Biochemist: The target is a DUF1877 family protein from Nocardia.

Target sequence: MGAVMSFSRVSTAELEMAMRHKDIAEEFLAGYEPSADDPSGYLDKAWGGLNYLLEAAGTGVDLFFTPTPLPIGEYNGWTAQEVARTAEILSKTPFSKLAEHYNGVRMVEAQVYPNLWGDTRNDGLGYLREYYTKLVAVFQHAAEHDAGLLQHFG

Starting minibinder: DDDEREEIEEVFDDYREELLEIYREVKAAQDGGGPLTPASKRKVRSDIRDFLYRVGFLDNLDEDEKQVRVDKMILSVLRNR

The two are predicted to dock like this:
């Protein structure tokens, strides 16, 4: 059993309503389905490793402390402003700059989820590269639409 | 997992004041206003992890399960800060 993180594009209006009222948030989330044309915002279990590298590279991007929690557990909201700012930073941060900070031993010592980074049989760096591409794409797409993001962690 | 989410919420409710105080003390010790610095974020995580160990919420879990509970508890703290 593991914890995964995903992002889905939402309009600013939808996000503002979902943040104000628990009942409205529940009804919205029950019926919400992103467009089939949206890039996948599914990060699998990569969120901890990506967050570690983004911090180590000094980007200021933070997947946990930036968004505002919804009144429903496991969901957080990123405003359009937060999305646009983050997308701009990500556009200037090629994965090669994140890769410079990859160190499996240090990541295990820092208790980065999941506890696989120290095992050299795992391609942890390749795993993070794959999901960084998805993270950048979902933020850039949402920013292009002047939209926010719903984040699910669970 | 609805069962895990409910357990996290129950433990947060049981220890609400202690958990929020961890966040507030780290925030207060940080110089200046604004978002938590990276060092302060690590301190919050470490202190919450230590607290959850002390109350037994991390007992009989592997390292991955512990890290997930700590991170989910951090989000509960942030929701209520």

Structural biologist: All the structures and binding effects we discuss are computed predictions, not measurements.

Biochemist: Binder Arg45, in helix 2, has no steady contact with the target. In which direction does Arg45 to Leu push binding?

Structural biologist: Downward, by prediction, so the starting design remains the parent. Leucine finds no steady partner either, and the contacts don't explain the loss.

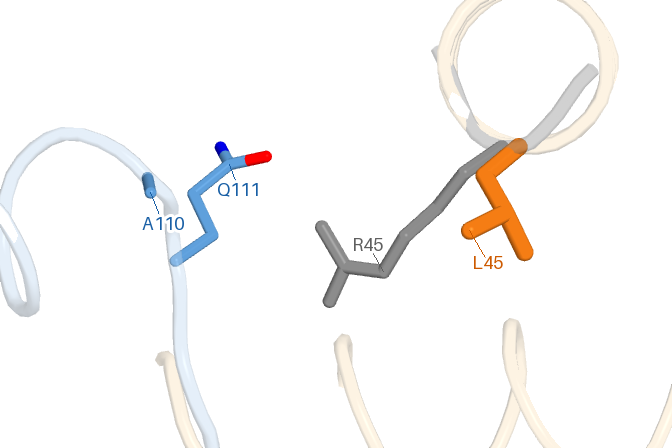
Binder Arg45 to Leu, with the old side chain in gray, the new one in orange, and target Ala110 and Gln111 in blue. The close-ups each come from a single predicted structure, whose polar contacts are dashed; the description keeps to bonds found in a majority of the models.

Biochemist: Imagine a mutant that differs from the parent only by Asp1 to Ser, at a loop position with no lasting target contact. How would its affinity compare?

Structural biologist: Predicted affinity is roughly unchanged. Serine doesn't engage the target either, which probably accounts for that. Asp1 stays.

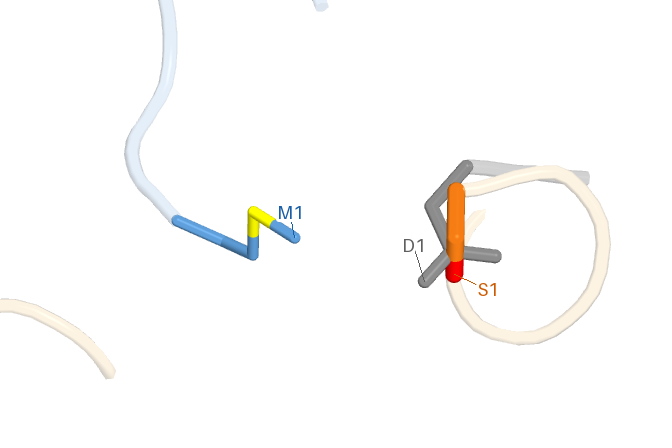
Binder Asp1 to Ser, with target Met1.

Biochemist: Binder Arg79, in helix 3, rests against target Pro69. Would you rate Arg79 to Val positive, negative or null for affinity?

Structural biologist: Negative, the predictions suggest. Valine still touches Pro69, so that contact doesn't explain it. Arginine's length or polarity may matter beside this target loop.

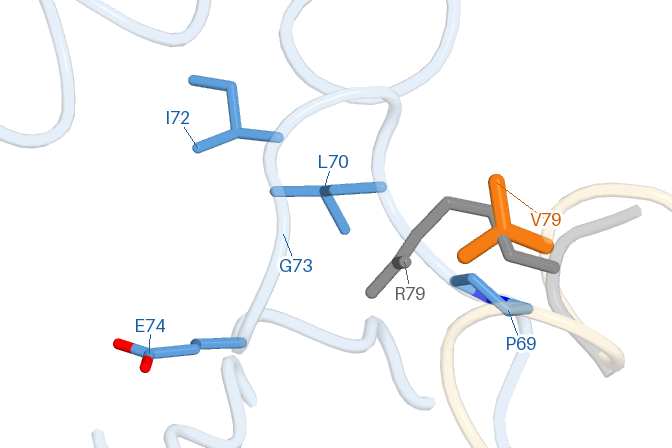
Binder Arg79 to Val, with target Pro69, Leu70, Ile72, Gly73 and Glu74.

Biochemist: Binder Leu75, also in helix 3, lies against target Phe64 and Phe153. Does the Leu75 to Asp mutant retain, exceed or fall short of the parent's binding?

Structural biologist: It is predicted to exceed it, and becomes the parent. Aspartate leaves Phe64, keeps Phe153 and hydrogen-bonds to target Asn76. Binder Leu78 now meets Phe64, while binder Arg49 and Arg79 gain hydrogen bonds to target Gln111 and the Leu70 backbone, respectively. A charge beside aromatic rings is usually costly, but these new interactions may repay it.

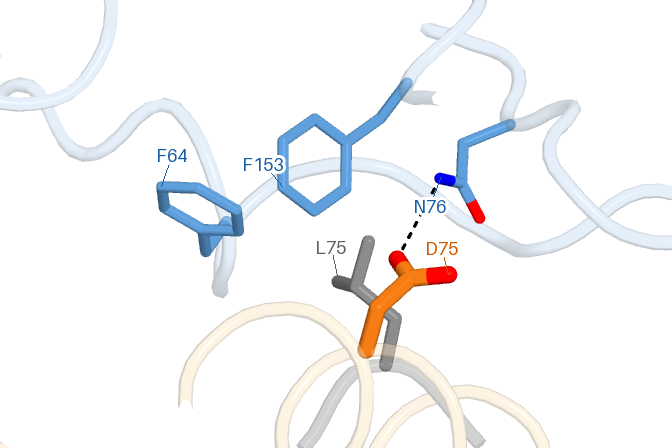
Binder Leu75 to Asp, with target Phe64, Asn76 and Phe153.

Biochemist: In this parent, Arg79 touches target Pro69 and Gly73 and hydrogen-bonds to the backbone of Leu70, Ile72 and Tyr75. Which way does Arg79 to Phe push binding?

Structural biologist: Sharply downward in the predictions, which cannot place the mutant on the target with confidence. Arginine can donate hydrogen bonds to backbone carbonyls and phenylalanine cannot, so an anchor is probably lost.

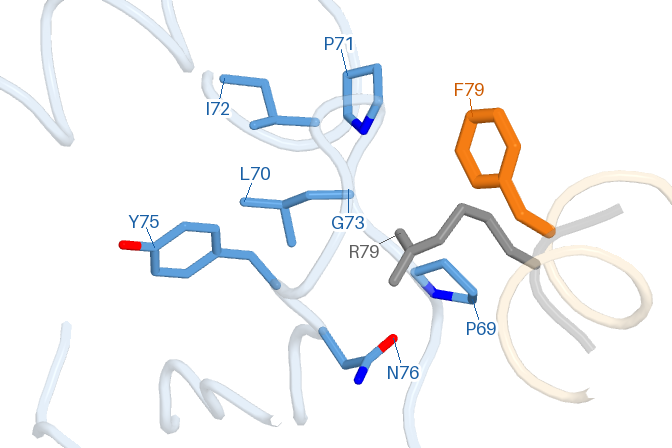
Binder Arg79 to Phe, with target residues including Pro69, Leu70, Ile72, Gly73 and Tyr75.

Biochemist: Binder Lys41, in helix 2, lies against target Asp62 and Phe65 and forms a salt bridge with the aspartate. If the only change is Lys41 to His, how does affinity compare?

Structural biologist: Expected affinity is far lower, and no reliable bound arrangement emerges. Histidine is shorter and mostly uncharged, so it presumably cannot sustain the salt bridge.

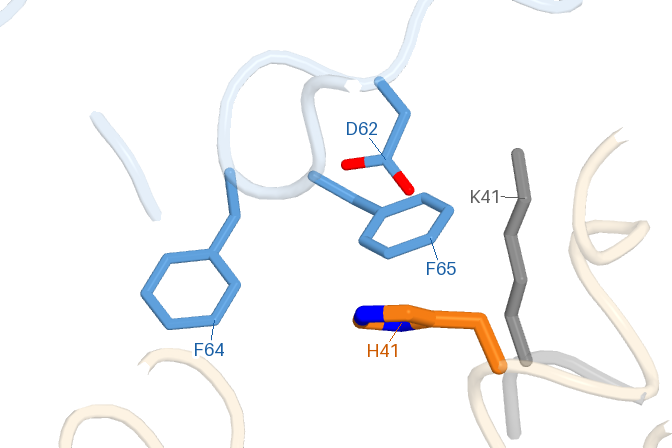
Binder Lys41 to His, with target Asp62, Phe64 and Phe65.

Biochemist: Next door, binder Arg42 forms a salt bridge with target Glu55. Is Arg42 to Asn positive, negative or null?

Structural biologist: Strongly negative, as computed, with the binder's placement left uncertain. Asparagine likely lacks both the charge and the reach to pair with that glutamate.

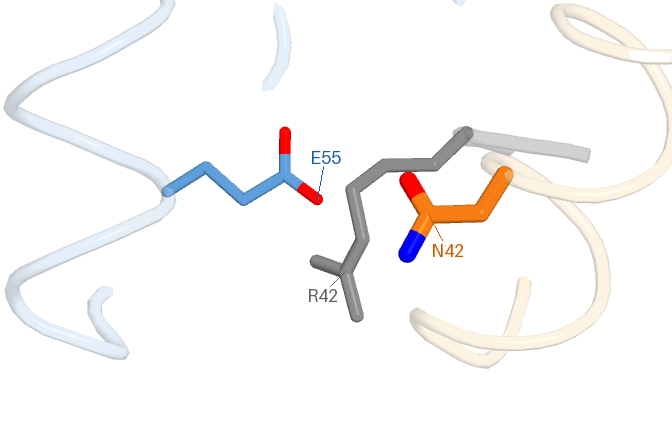
Binder Arg42 to Asn, with target Glu55.

Biochemist: Arg81, in the binder's tail, only grazes target Phe65 and Pro67. Does Arg81 to Glu match, exceed or fall short of the parent?

Structural biologist: Its predicted binding falls short. Glutamate makes no stable contact, and binder Leu78 loses target Phe64. The reversed charge may suit this rather acidic target poorly, though that is an inference.

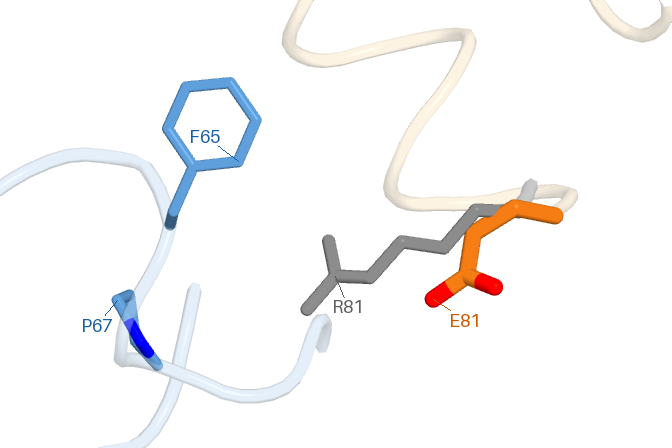
Binder Arg81 to Glu, with target Phe65 and Pro67.

Biochemist: Binder Lys72, in helix 3, sits against target Phe153 and Gly154. Where does Lys72 to Glu take binding?

Structural biologist: Steeply downward, by prediction, and there is no trustworthy complex to inspect. Gly154 ends the target chain shown, so its terminal carboxylate may welcome lysine and repel glutamate.

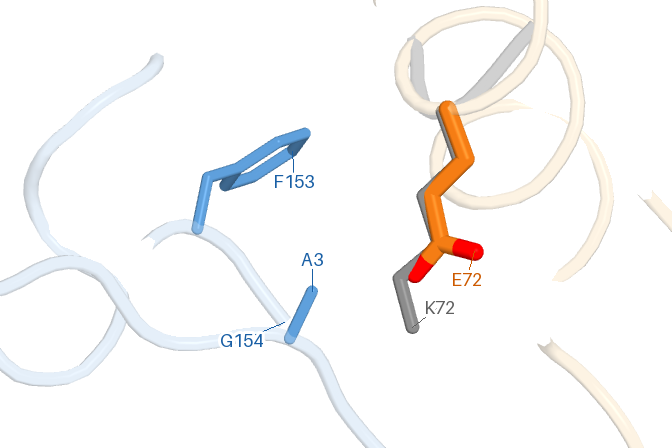
Binder Lys72 to Glu, laid onto the parent's pose, with target Ala3, Phe153 and Gly154.

Biochemist: Return to binder Arg79, with its hydrogen bonds to the target backbone at Leu70, Ile72 and Tyr75. Imagine Arg79 to Tyr alone. How would affinity compare?

Structural biologist: It is predicted to be much lower, without a convincing docked position. Tyrosine's hydroxyl can hydrogen-bond, but on a rigid ring it seems a poor substitute for arginine's flexible, charged reach. The parent still carries only Leu75 to Asp.

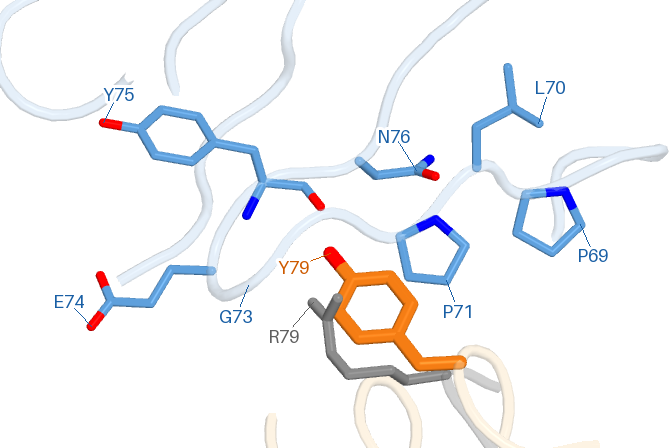
Binder Arg79 to Tyr, with target residues including Pro69, Leu70, Gly73, Tyr75 and Asn76.

Biochemist: Binder Asp71, in helix 3, touches target Trp47 and Phe153. How do you rate Asp71 to Tyr for affinity?

Structural biologist: Strongly positive in the predictions, and this mutant becomes the parent. Tyrosine keeps those neighbors and adds target Phe64. An aromatic ring probably suits this aromatic patch better than a carboxylate, which is costly to strip of water.

Elsewhere, binder Arg45 gains a hydrogen bond to the target's Ala110 backbone, and binder Val68 and Ile74 reach target Gly2 and Phe64, respectively. In exchange, binder Lys72 leaves Phe153, and binder Arg49 and Asp75 lose their hydrogen bonds to target Gln111 and Asn76.

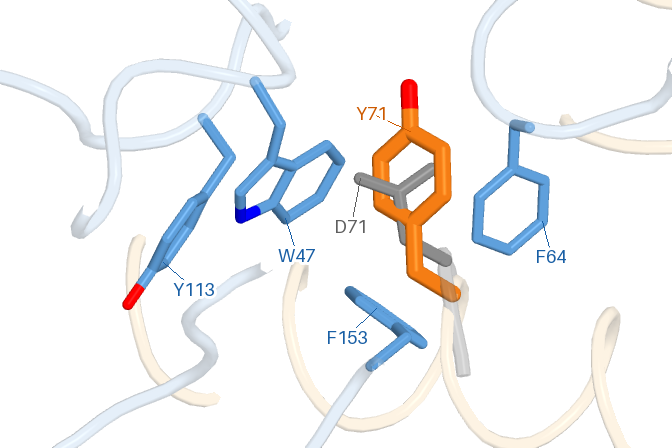
Binder Asp71 to Tyr, with target Trp47, Phe64, Tyr113 and Phe153.

Biochemist: Binder Asp1 now touches target Met1. In this background, does Asp1 to Ser retain, exceed or fall short of the parent's binding?

Structural biologist: It is expected to retain it. Serine has no steady partner, which suggests the Met1 contact contributes little. The mutation is not carried forward.

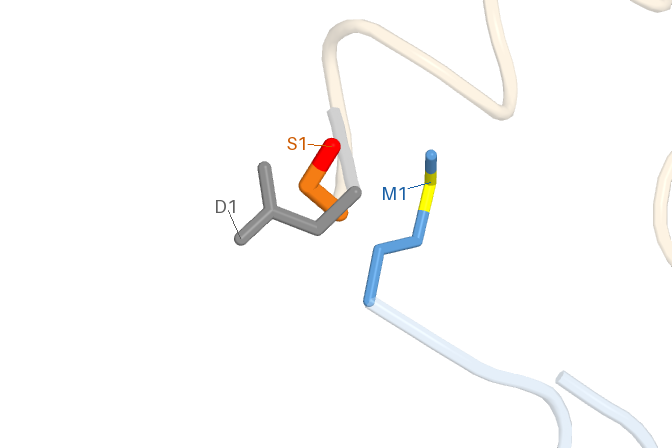
Binder Asp1 to Ser, with target Met1.

Biochemist: Binder Lys41 still pairs with target Asp62 and leans on Phe65. In which direction does Lys41 to Tyr move binding?

Structural biologist: Far downward, as modelled. Tyrosine keeps Phe65 but gives up Asp62. Binder Ile74 also leaves target Phe64, and hydrogen bonds vanish from binder Arg45 to the target's Gln111 backbone and from binder Arg79 to target Asn76. As with histidine, losing the positive charge is the likely cause.

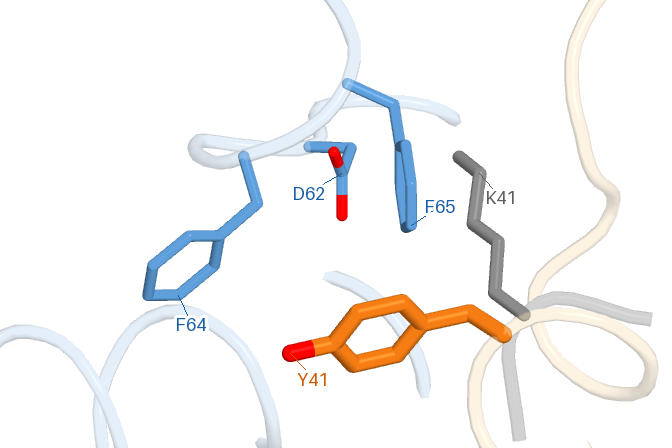
Binder Lys41 to Tyr, with target Asp62, Phe64 and Phe65.

Biochemist: Binder Val68, in helix 3, contacts target Gly2, Ala3 and Tyr113. Picture the parent with just Val68 to Ala. How would its affinity compare?

Structural biologist: Predicted affinity is higher, making this the new parent. Alanine keeps Gly2 and Tyr113 but not Ala3. Binder Tyr71 now reaches Tyr113, and binder Asp64 gains a hydrogen bond to that tyrosine and a salt bridge with target Lys45. Binder Lys41, Arg49 and Asp64 lose packing against target Asp62, Gln111 and Pro114, respectively, though the Lys41 salt bridge survives. The smaller side chain may let helix 3 settle more snugly.

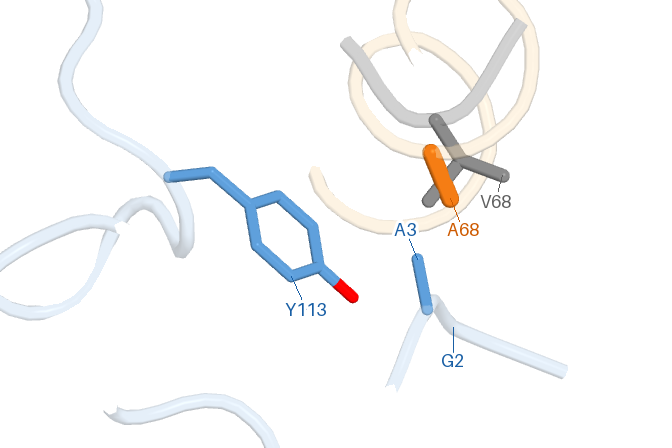
Binder Val68 to Ala, with target Gly2, Ala3 and Tyr113.

Biochemist: The binder's Arg45 now hydrogen-bonds to the target's Ala110 backbone and touches Gln111. Is Arg45 to Lys positive, negative or null?

Structural biologist: Null, according to the predictions, so arginine stays. Lysine preserves those contacts and adds a hydrogen bond to the Gln111 backbone, while binder Arg49 regains Gln111. Either long, positive side chain seems to serve, which may be what leucine lacked.

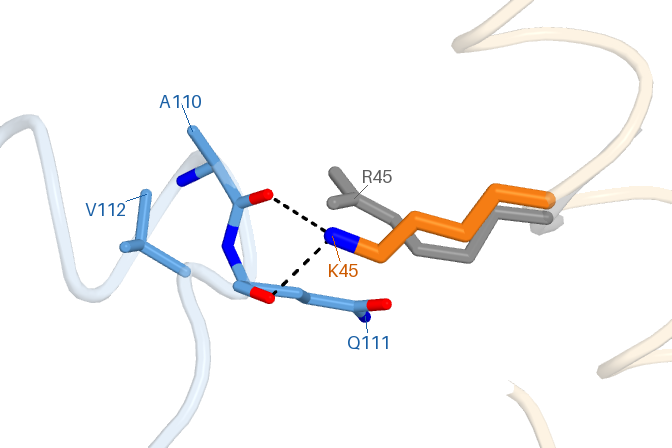
Binder Arg45 to Lys, with target Ala110, Gln111 and Val112.

Biochemist: Binder Glu4, in helix 1, just brushes target Gly2. Does Glu4 to Gln keep, exceed or fall short of the parent's binding?

Structural biologist: It keeps about the same predicted binding, and the parent stands. Glutamine skims target Met1 and Gly2, probably too lightly for the charge here to matter.

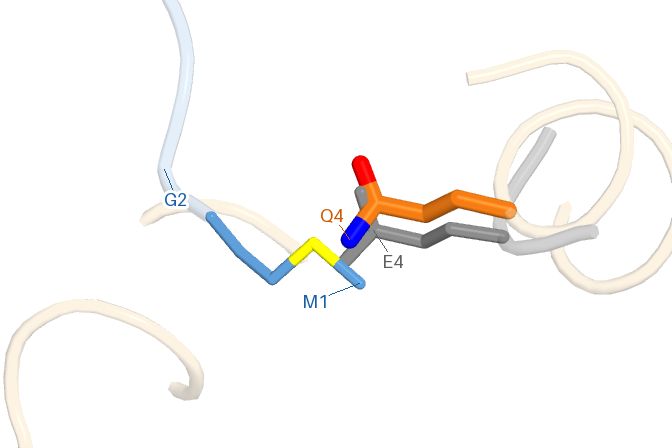
Binder Glu4 to Gln, with target Met1 and Gly2.

Biochemist: Binder Arg81 now makes only glancing contact with target Phe65. Which way does Arg81 to Tyr push binding?

Structural biologist: Nowhere much; the prediction stays put, as does the parent. Tyrosine finds no regular partner. Binder Lys41 regains packing with target Asp62, and binder Asp75 hydrogen-bonds to target Asn76 again. Binder Asp64 trades its hydrogen bond with target Tyr113 for one to the Asn115 backbone, while binder Asp75 and Leu78 leave target Phe64. These shifts may cancel out.

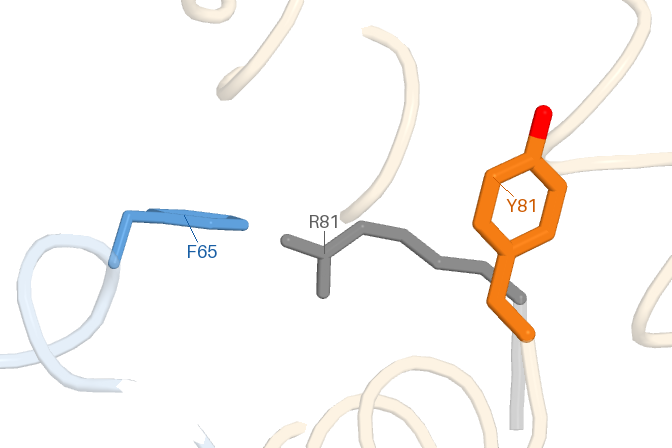
Binder Arg81 to Tyr, with target Phe65.

Biochemist: Binder Arg5, in helix 1, scarcely reaches target Glu74. Suppose the only difference is Arg5 to His. How would affinity compare?

Structural biologist: Computed affinity is comparable, so Arg5 stays. Histidine rests against target Gly73 and Glu74, binder Asp75 hydrogen-bonds to target Asn76, and binder Arg79 packs against target Ile72. However, binder Pro38 loses target Glu55, and binder Asp75 and Leu78 lose target Phe64. It looks like an even trade.

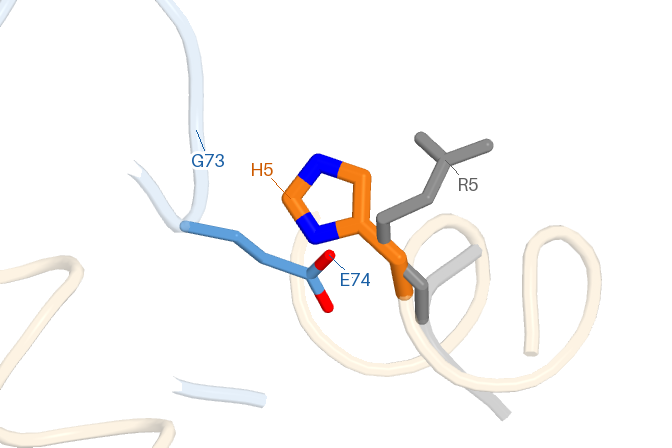
Binder Arg5 to His, with target Gly73 and Glu74.

Biochemist: Which design comes out best overall?

Structural biologist: The one carrying Leu75 to Asp, Asp71 to Tyr and Val68 to Ala, all in helix 3. It is predicted to bind far better than the starting design, with a confidently modelled interface.

Final sequence: DDDEREEIEEVFDDYREELLEIYREVKAAQDGGGPLTPASKRKVRSDIRDFLYRVGFLDNLDEDEKQARVYKMIDSVLRNR

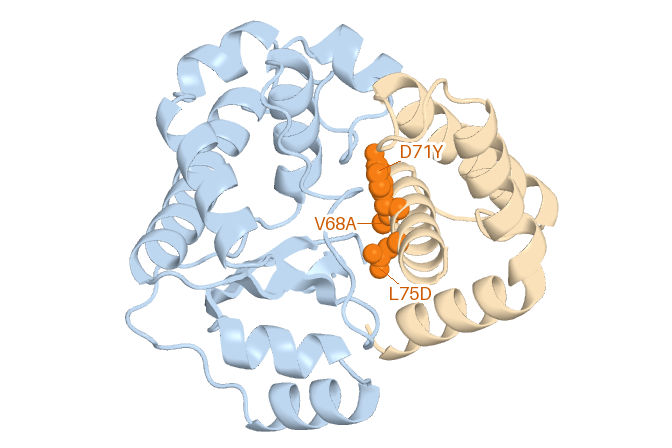
The final complex, with the target in pale blue, the binder in pale orange, and the changed binder side chains Ala68, Tyr71 and Asp75 as orange spheres.

Biochemist: So what does this target want from a binder?

Structural biologist: The predictions favor a helix that covers the target's aromatic residues. Binder Tyr71 meets target Trp47, Phe64, Tyr113 and Phe153, while the binder's hydrophobic Ile74 and Leu78 cover target Phe64 and Phe65. On the same helix, small alanine is preferred to valine at 68, and aspartate to leucine at 75, although its hydrogen bond to target Asn76 comes and goes.

Around that center they favor long, positive binder side chains: Lys41 and Arg42 for target Asp62 and Glu55, Lys72 near the target's chain end, Arg79 for the target backbone from Leu70 to Tyr75, and arginine or lysine at 45 beside target Ala110. The binder's acidic Asp64 pairs with target Lys45, though no mutant tests it.

They disfavor removing or reversing those positive charges, even in exchange for an aromatic ring, and placing glutamate at binder position 81. The mutations at binder positions 1, 4 and 5 make little predicted difference.